Design review of a minibinder against a PadR family regulator

This site asks a binder to handle two kinds of chemistry at once. Exposed aromatic rings offer surface to cover, but they lie among lysines, arginines and an aspartate, whose charges are costly to bury without a partner. The target is a PadR family transcriptional regulator from Micrococcales, possibly one domain of it, and the binder has 63 residues. All structures and binding outcomes here come from computation, not from measurement.

Target sequence: MVLGFLPLALRGIGSLRVHIDKDLVAASATPLVLGILADGDLHGYAILKRVGELSQGRMQWTDGMLYPLLHRLERNGWVCAEWGVSDAGRKRKHYALTASGREALVQRQAQWDVVADALRQVWNTLQAPGTAGAWA

Starting binder sequence: SLDEIIADYEEDLDYAMSLLEVREFEDEDKGETEASRAEKARLRSRIRALERILEGLRARRAQ

Modelled complex:
């Protein structure tokens, strides 16, 4: 496992209770769900729990956020789903990543790498003396 | 169109069934409350109503 670099400006985040703004949630929602399902098929409740675990509770999705996204991913052909019946006779819907969804995940990872690199460069400039005005 | 209306109701039904599933898992994980029992009852009633609506619409389409 490769340890990631954590910029000085971000070192204090672990000691604060940071909630993620909804525009960041929306921007990351697709690659997050596709990535979760790449690790294995899950039912909807398990996906919700996994999002909370990955963010250490700082990003709490509701079913009202998750299920419209899952529907869109199905329409795009990136996720498939099947209703089944448990031992107790309850209906359970399981979601799986399709081959097209795996391709979409790769594309989203590449795009996020570009965004993250750009942000990291700007934030590193903020750490350096005399960088005010470099934006122009 | 009738096909678009049926598709919209089918999506509503799928959503209501998905919500019921989540509440069932939450109750297995955290224990049932009076509120969660009531919400599941409301969802089951909504599911039955949507099923009846879809049955009628599908019968119309078949004519």
């Amino acid at each position: 496992m490769v340890l990631g670099f954590l910029p000085l400006a971000l070192r204090g985040i672990g000691s604060l209770r940071v909630h993620i703004d909804k525009d960041l949630v929306a921007a990351s929602a697709t690659p997050l769900v596709l990535g979760i399902l790449a690790d294995g098929d899950l039912h909807g409740y398990a996906i919700l729990k996994r999002v909370g675990e990955l963010s250490q509770g700082r990003m709490q999705w509701t079913d009202g956020m998750l299920y419209p996204l899952l529907h869109r991913l199905e329409r795009n052909g990136w996720v498939c789903a099947e209703w089944g019946v448990s031992d107790a006779g309850r209906k359970r819907k399981h979601y799986a990543l399709t081959a097209s969804g795996r391709e979409a995940l790769v594309q989203r990872q590449a795009q996020w790498d570009v965004v993250a690199d750009a942000l990291r460069q700007v934030w590193n400039t903020l750490q350096a003396p005399g960088t005010a005005g470099a934006w122009a | 169109s009738l096909d678009e209306i049926i598709a919209d109701y089918e999506e509503d039904l799928d959503y209501a069934m998905s919500l019921l599933e989540v509440r069932e898992f939450e109750d297995e994980d955290k224990g049932e409350t009076e509120a969660s029992r009531a919400e599941k009852a409301r969802l089951r009633s909504r599911i039955r109503a949507l099923e009846r609506i879809l049955e009628g619409l599908r019968a119309r389409r078949a004519q």

The binder makes its contacts through its first helix. E11 meets target H71, while D14, M17 and E21 face a strand region carrying target W83, R92 and K93. Binder Y15, S18 and V22 rest on target Y67, and binder L19 and R23 meet target D63. Farther along, F25, E26 and D29 gather around target Y45, and E28 pairs with target R90. Each mutant is built on and compared with the baseline, the best design up to that point.

1. D14Q+E26I makes no real difference to predicted binding. Binder D14 lies against target W83, hydrogen-bonds to it and forms a salt bridge with target K93; the uncharged glutamine keeps only the hydrogen bond. I26 retains the glutamate's packing on target Y45 and also reaches target D63. Elsewhere, binder Y15 and E21 gain packing, while L19 loses its contact and D29 its salt bridge. Gains and losses may cancel, and neither edit is kept.

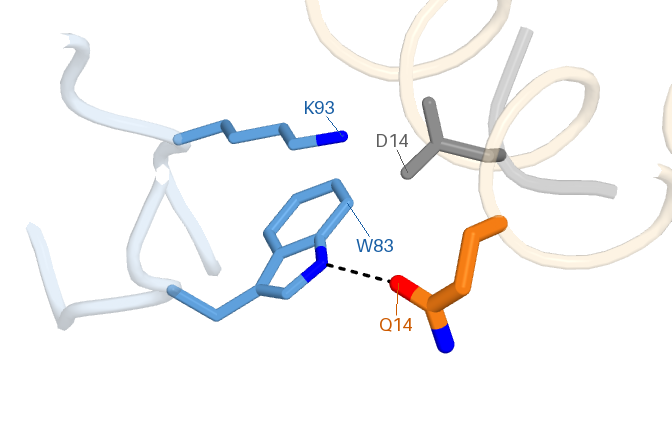
D14Q beside target W83 and K93, with the old side chain in gray, the new one in orange and target residues in blue. Here and below, any dashes link polar atoms that lie close in one sampled model; some don't hold up in repeat predictions, and the text doesn't count them.

2. For E24L, the model expects binding to hold. Binder E24 only grazes target R90, and the leucine finds no lasting partner. A hydrophobic side chain has little to offer without a surface to cover, which probably explains the tie. The baseline stays.

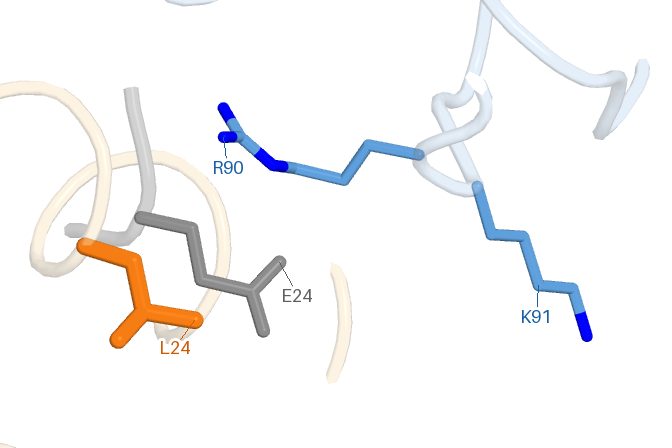
E24L with target R90 and K91.

3. With F25A+D29E, the binder is predicted to grip about as tightly as the baseline. The F25 ring touches target H43, Y45 and R92, whereas alanine reaches only Y45. E29 preserves the aspartate's contacts with Y45 and its salt bridge to target K49, and adds packing on that lysine. Binder M17 gains contact with target K91, and binder E21 a hydrogen bond to H43. Either the ring matters little or these gains cover its loss. The pair is not retained.

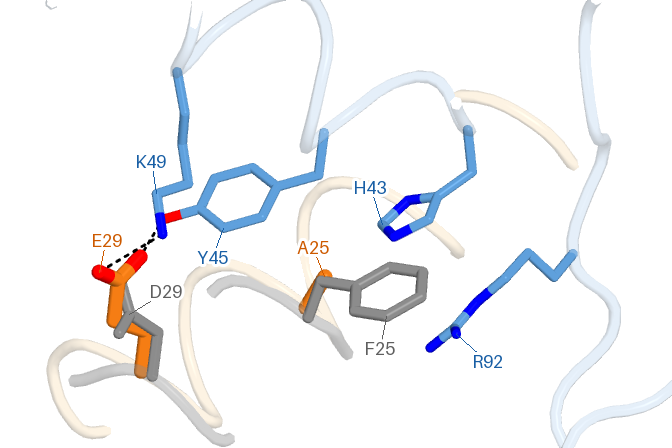
F25A+D29E with target H43, Y45, K49 and R92.

4. The predicted effect of D14E+S18K is a reduction in binding. The model cannot place this mutant reliably, so its contacts are unknown. Position 14 keeps its charge but grows longer, and a long, positive lysine replaces the small serine against target Y67. Crowding at that ring is plausible, though the edits cannot be separated. Both are dropped.

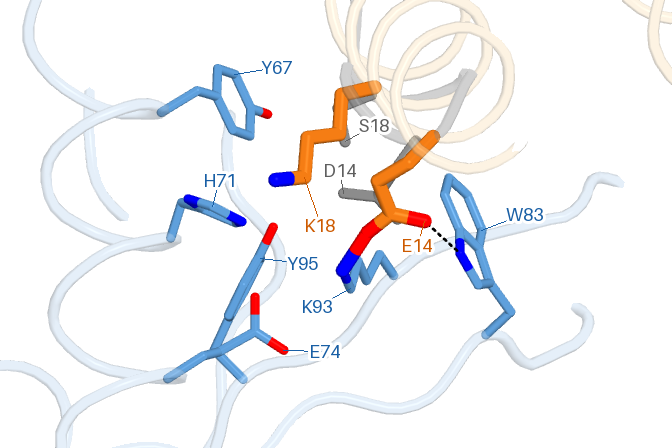
D14E+S18K with nearby target residues, including Y67, H71, W83 and K93.

5. E21I+F25N falls below the baseline in predicted binding, and no dependable arrangement of the complex emerges. In the baseline, binder E21 packs on target R92 and hydrogen-bonds to the backbone of target K93. An isoleucine side chain cannot make such a bond, and asparagine gives up the aromatic surface at position 25. Either change could contribute, and both are discarded.

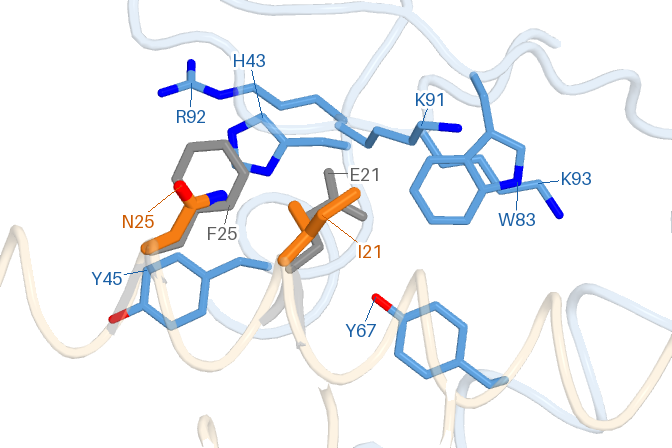
E21I+F25N laid onto the baseline pose, near target H43, Y45, R92 and K93.

6. E21Q neither helps nor hurts computed binding. Glutamine reproduces both the packing on target R92 and the hydrogen bond to the target K93 backbone. In this setting, a polar group of the right reach appears sufficient even without a negative charge. The baseline keeps E21.

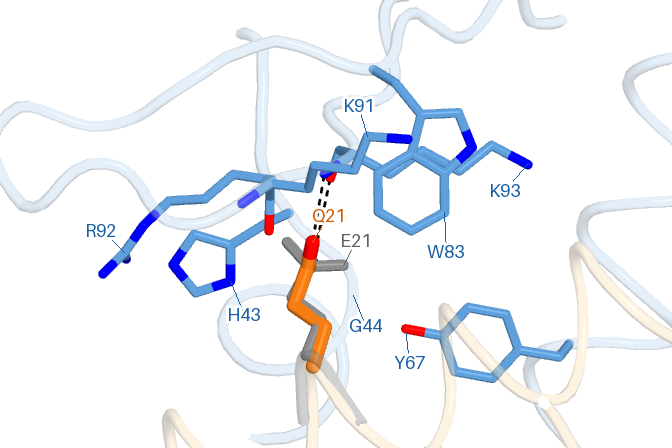
E21Q with surrounding target residues, including H43, W83, R92 and K93.

7. F25K brings a predicted loss in binding, with no trustworthy pose. The edit puts a long, positive side chain where the ring meets target H43, Y45 and R92. Since alanine is tolerated here alongside D29E, repulsion from R92 or an awkwardly buried amine seems a better explanation than the missing ring alone. The edit is set aside.

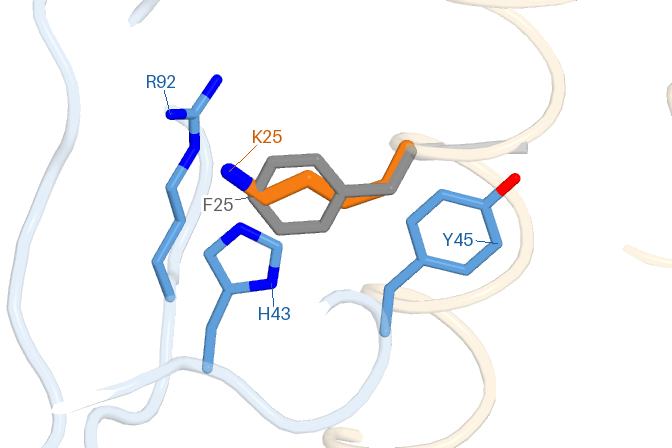
F25K laid onto the baseline pose, with target H43, Y45 and R92.

8. For D14R, binding is expected to fall, and the model settles on no clear complex. Arginine replaces the binder's salt-bridge partner for target K93 with a like charge and adds bulk beside target W83. Neutral glutamine is tolerated here in mutant 1, so reversing the charge or enlarging the side chain probably costs more than simply removing the charge. D14 stays.

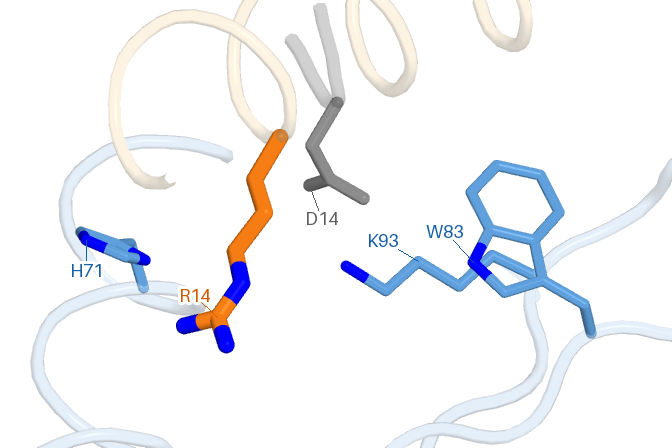
D14R with target H71, W83 and K93.

9. Once D29F is made, the predicted grip is looser than the baseline's. The mutant's placement is too uncertain to read contacts from. Phenylalanine could in principle stack on target Y45, but it can replace neither the aspartate's hydrogen bond to that tyrosine nor its salt bridge with target K49. Together with the tolerated glutamate of mutant 3, this suggests that position 29 suits a carboxylate. D29 is retained.

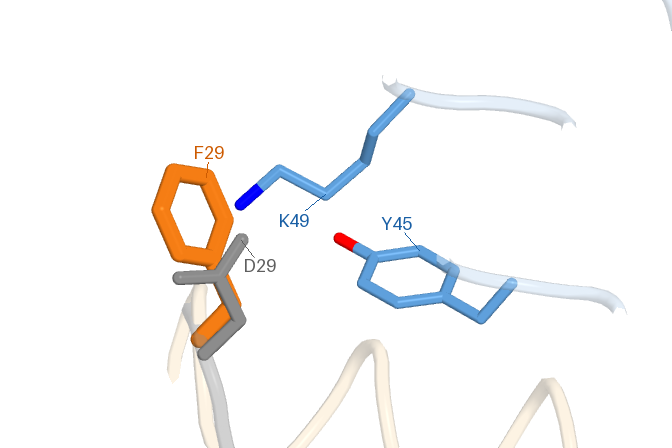
D29F laid onto the baseline pose, with target Y45 and K49.

10. The modelled effect of E11N is neutral. Binder E11 hydrogen-bonds to target H71 and lies against it, while the shorter asparagine makes only a glancing contact. This interaction at the edge of the interface seems to contribute little. The baseline is unchanged.

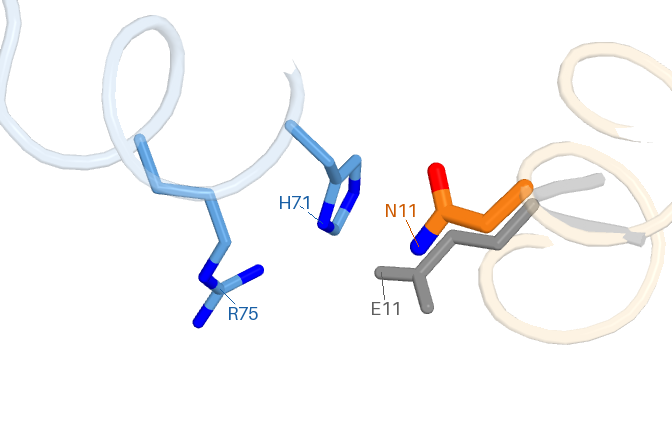
E11N with target H71 and R75.

11. D14S+E21D comes out below the baseline in predicted binding and yields no credible pose. Both edits shorten side chains facing the target's strands. Serine cannot form the salt bridge with target K93, and aspartate has less reach toward that residue's backbone. The pair does not show which edit is responsible, and neither is taken forward.

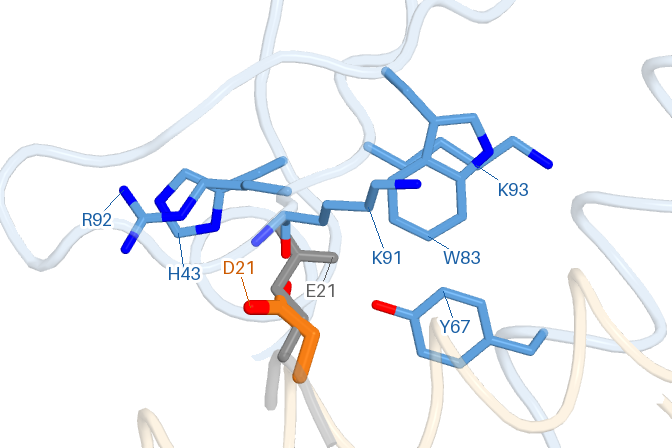
E21D with nearby target residues, including W83, K91, R92 and K93.

12. F25G improves computed binding. Glycine gives up the ring's packing on target H43 and R92 and only brushes target Y45. However, binder E21 now packs against H43 and hydrogen-bonds to it, and binder D14 gains packing on target K93. Glycine usually destabilizes a helix, so the likely benefit is room for E21 to settle against the target. The similar H43 bond seen with alanine in mutant 3 fits this reading. F25G enters the baseline.

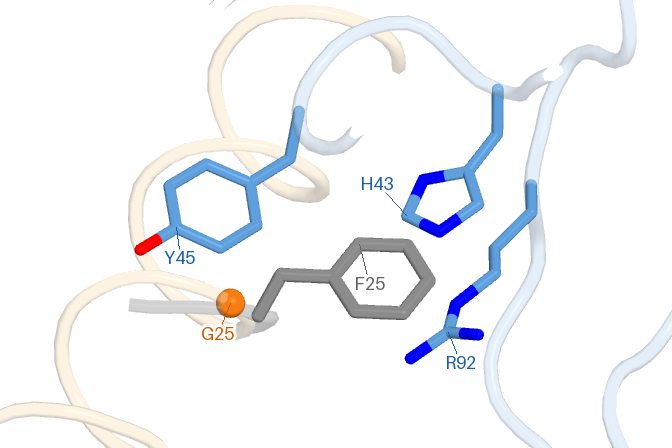
F25G with target H43, Y45 and R92.

13. L19R+E24K weakens predicted binding. R19 keeps the leucine's packing on target D63 and adds a salt bridge to it. Binder E24, which in this baseline rests on target R90, becomes a like-charged lysine that scarcely reaches the arginine. Meanwhile, binder E21 loses the hydrogen bonds it makes in this baseline to the backbone of target G44, Y45 and K93. Those losses may outweigh the new ion pair, though neither edit can be singled out. Both are dropped.

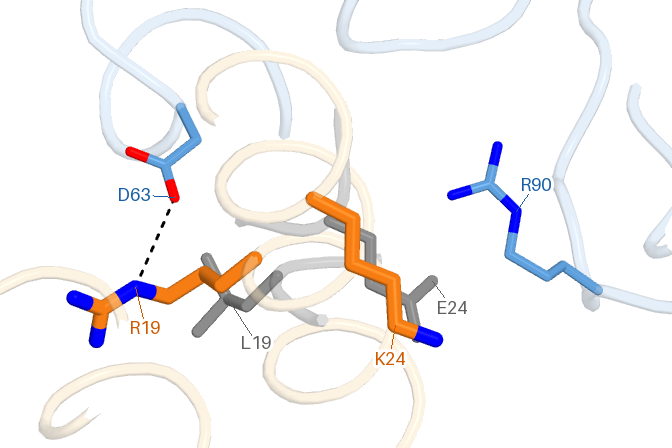
L19R+E24K with target D63 and R90.

14. For E11Q+D29A, the model expects binding to fall sharply and offers no reliable pose. Glutamine could still hydrogen-bond to target H71, but alanine removes the carboxylate that engages target Y45 and K49. Given the tolerance of E11N and the loss with D29F, position 29 is the likelier cause, although this pair does not prove it. The baseline stands.

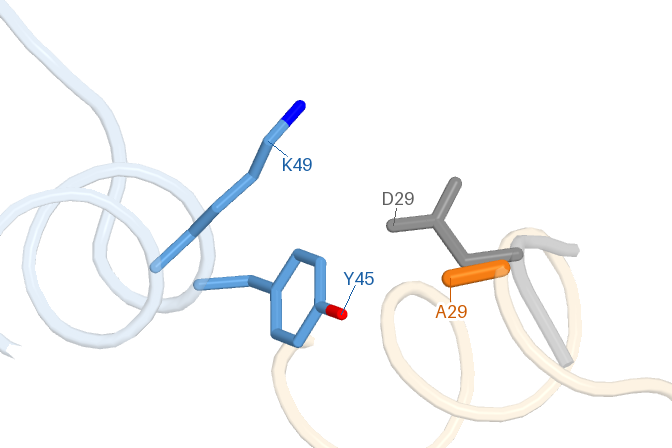
D29A with target Y45 and K49.

15. With E55A, the binder is predicted to hold the target about as tightly as the baseline does. Position 55 lies in the binder's second helix, and neither side chain has a persistent contact with the target, which fits the lack of effect. The edit is not adopted.

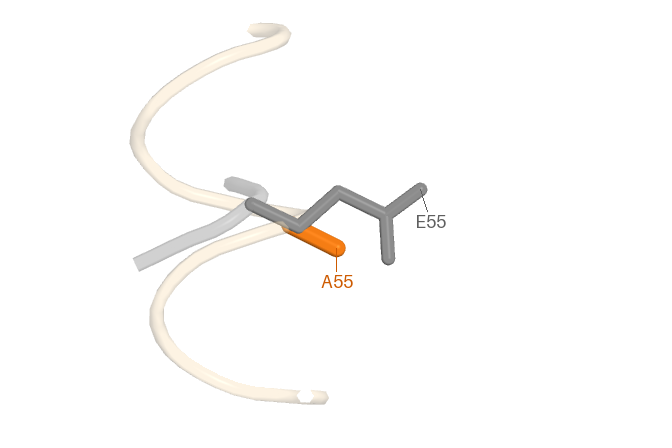
E55A, with no target residue close enough to be drawn.

16. The predicted effect of E21K+G25F is a large reduction, and the complex cannot be modelled with confidence. Lysine puts a positive charge beside target R92, in place of a glutamate that hydrogen-bonds to target H43 and nearby backbone. Phenylalanine restores the bulk whose removal helped in mutant 12. Both probably work against the same polar contacts, and neither is kept.

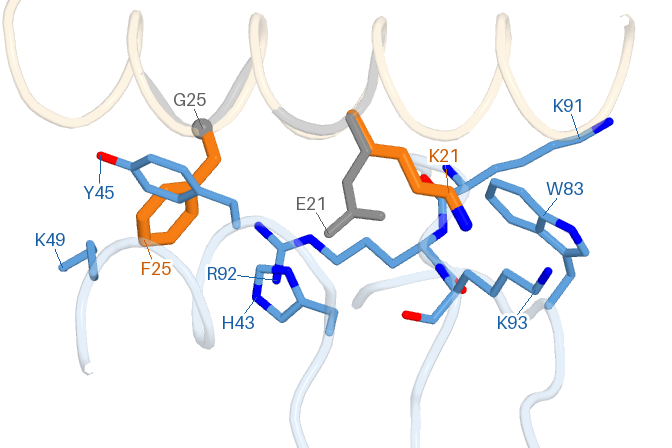
E21K+G25F laid onto the baseline pose, near target H43, Y45, R92 and K93.

17. E24R+E28H lands far below the baseline in predicted binding, without a dependable pose. In the baseline, binder E24 lies against target R90, and binder E28 forms salt bridges with target R90 and R92. The mutant presents these arginines with another arginine and a mostly neutral histidine. Lost attraction and added repulsion are a reasonable joint explanation. Both glutamates stay.

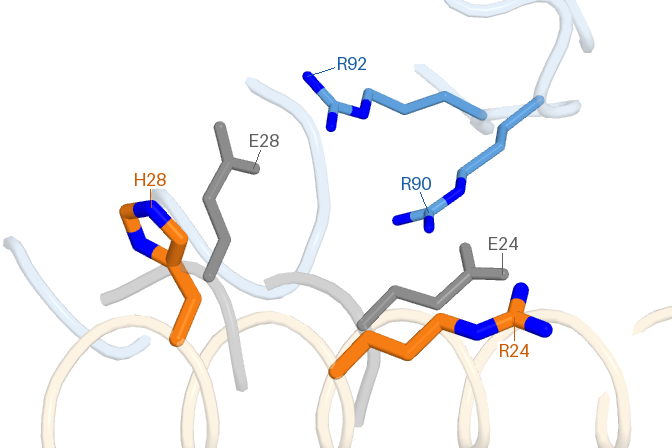
E24R+E28H with target R90 and R92.

18. E21D+V22F helps computed binding by a large margin. Binder V22 touches target Y45, L48 and Y67; the phenylalanine keeps these and extends to target G44 and D63, apparently filling the space more completely. D21 gives up the contacts with target H43 and the G44 and Y45 backbone, but keeps the bond to the K93 backbone and the packing on R92. It adds a salt bridge with R92 and packing on target W83. Binder S18 and L19 gain contacts with Y67, while binder D14 loses its packing on W83 and K93. E21D also appears in the weaker mutant 11, so its value may depend on context, and the credit belongs to the pair. Both edits enter the baseline.

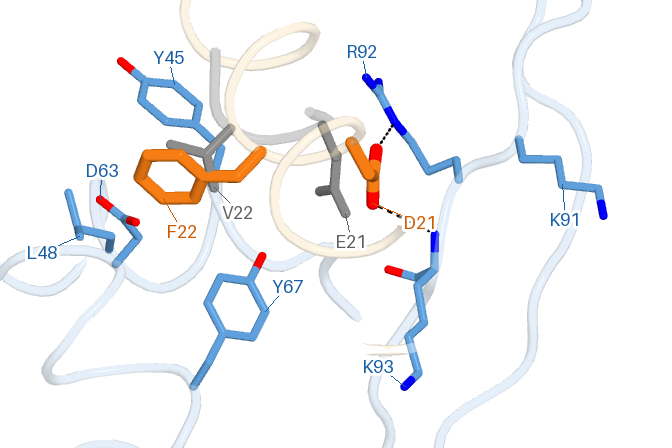
E21D+V22F with nearby target residues, including Y45, L48, D63, Y67, R92 and K93.

The best design overall is mutant 18, which carries E21D+V22F+F25G. It is predicted to bind far better than the starting design, and its interface is modelled with confidence.

Final binder sequence: SLDEIIADYEEDLDYAMSLLDFREGEDEDKGETEASRAEKARLRSRIRALERILEGLRARRAQ

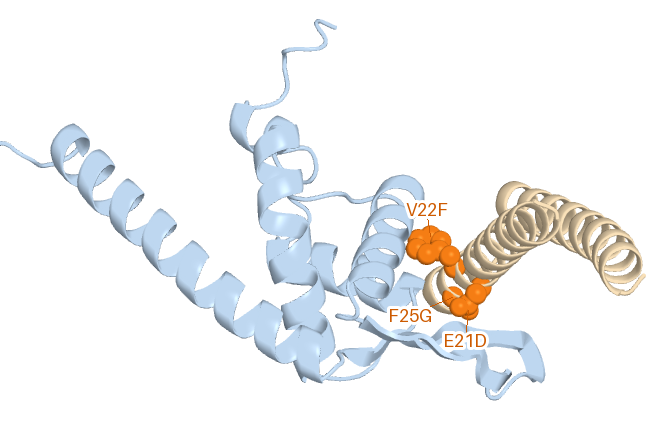
The whole final complex, with the target in pale blue, the binder in pale orange and the side chains that differ from the start as orange spheres.

For this target, the predictions favor a helix with a hydrophobic center and acidic flanks. At the center, they favor an aromatic ring at binder position 22, among target Y45, L48 and Y67, together with aspartate at 21, facing target R92 and the K93 backbone. Glutamate and glutamine perform alike at 21 in the starting design, and glycine is the best residue tried at 25. Binder Y15, S18 and L19 cover target Y67, M17 covers W83, and R23 pairs with D63, though none of these is varied on its own.

On the flanks, the predictions favor a carboxylate at 29 for target Y45 and K49, aspartate at 14 for target W83 and K93, and glutamates at 24 and 28 facing target R90 and R92. The evidence is weaker for the last pair, since E28 is never edited alone and E24L is neutral in the starting design. Positions 11 and 55 tolerate the single edits tried. The changes to avoid are a positive charge at 14 or 25, a nonpolar residue at 29 and, judging from paired edits, basic side chains at 18, 21 or 24.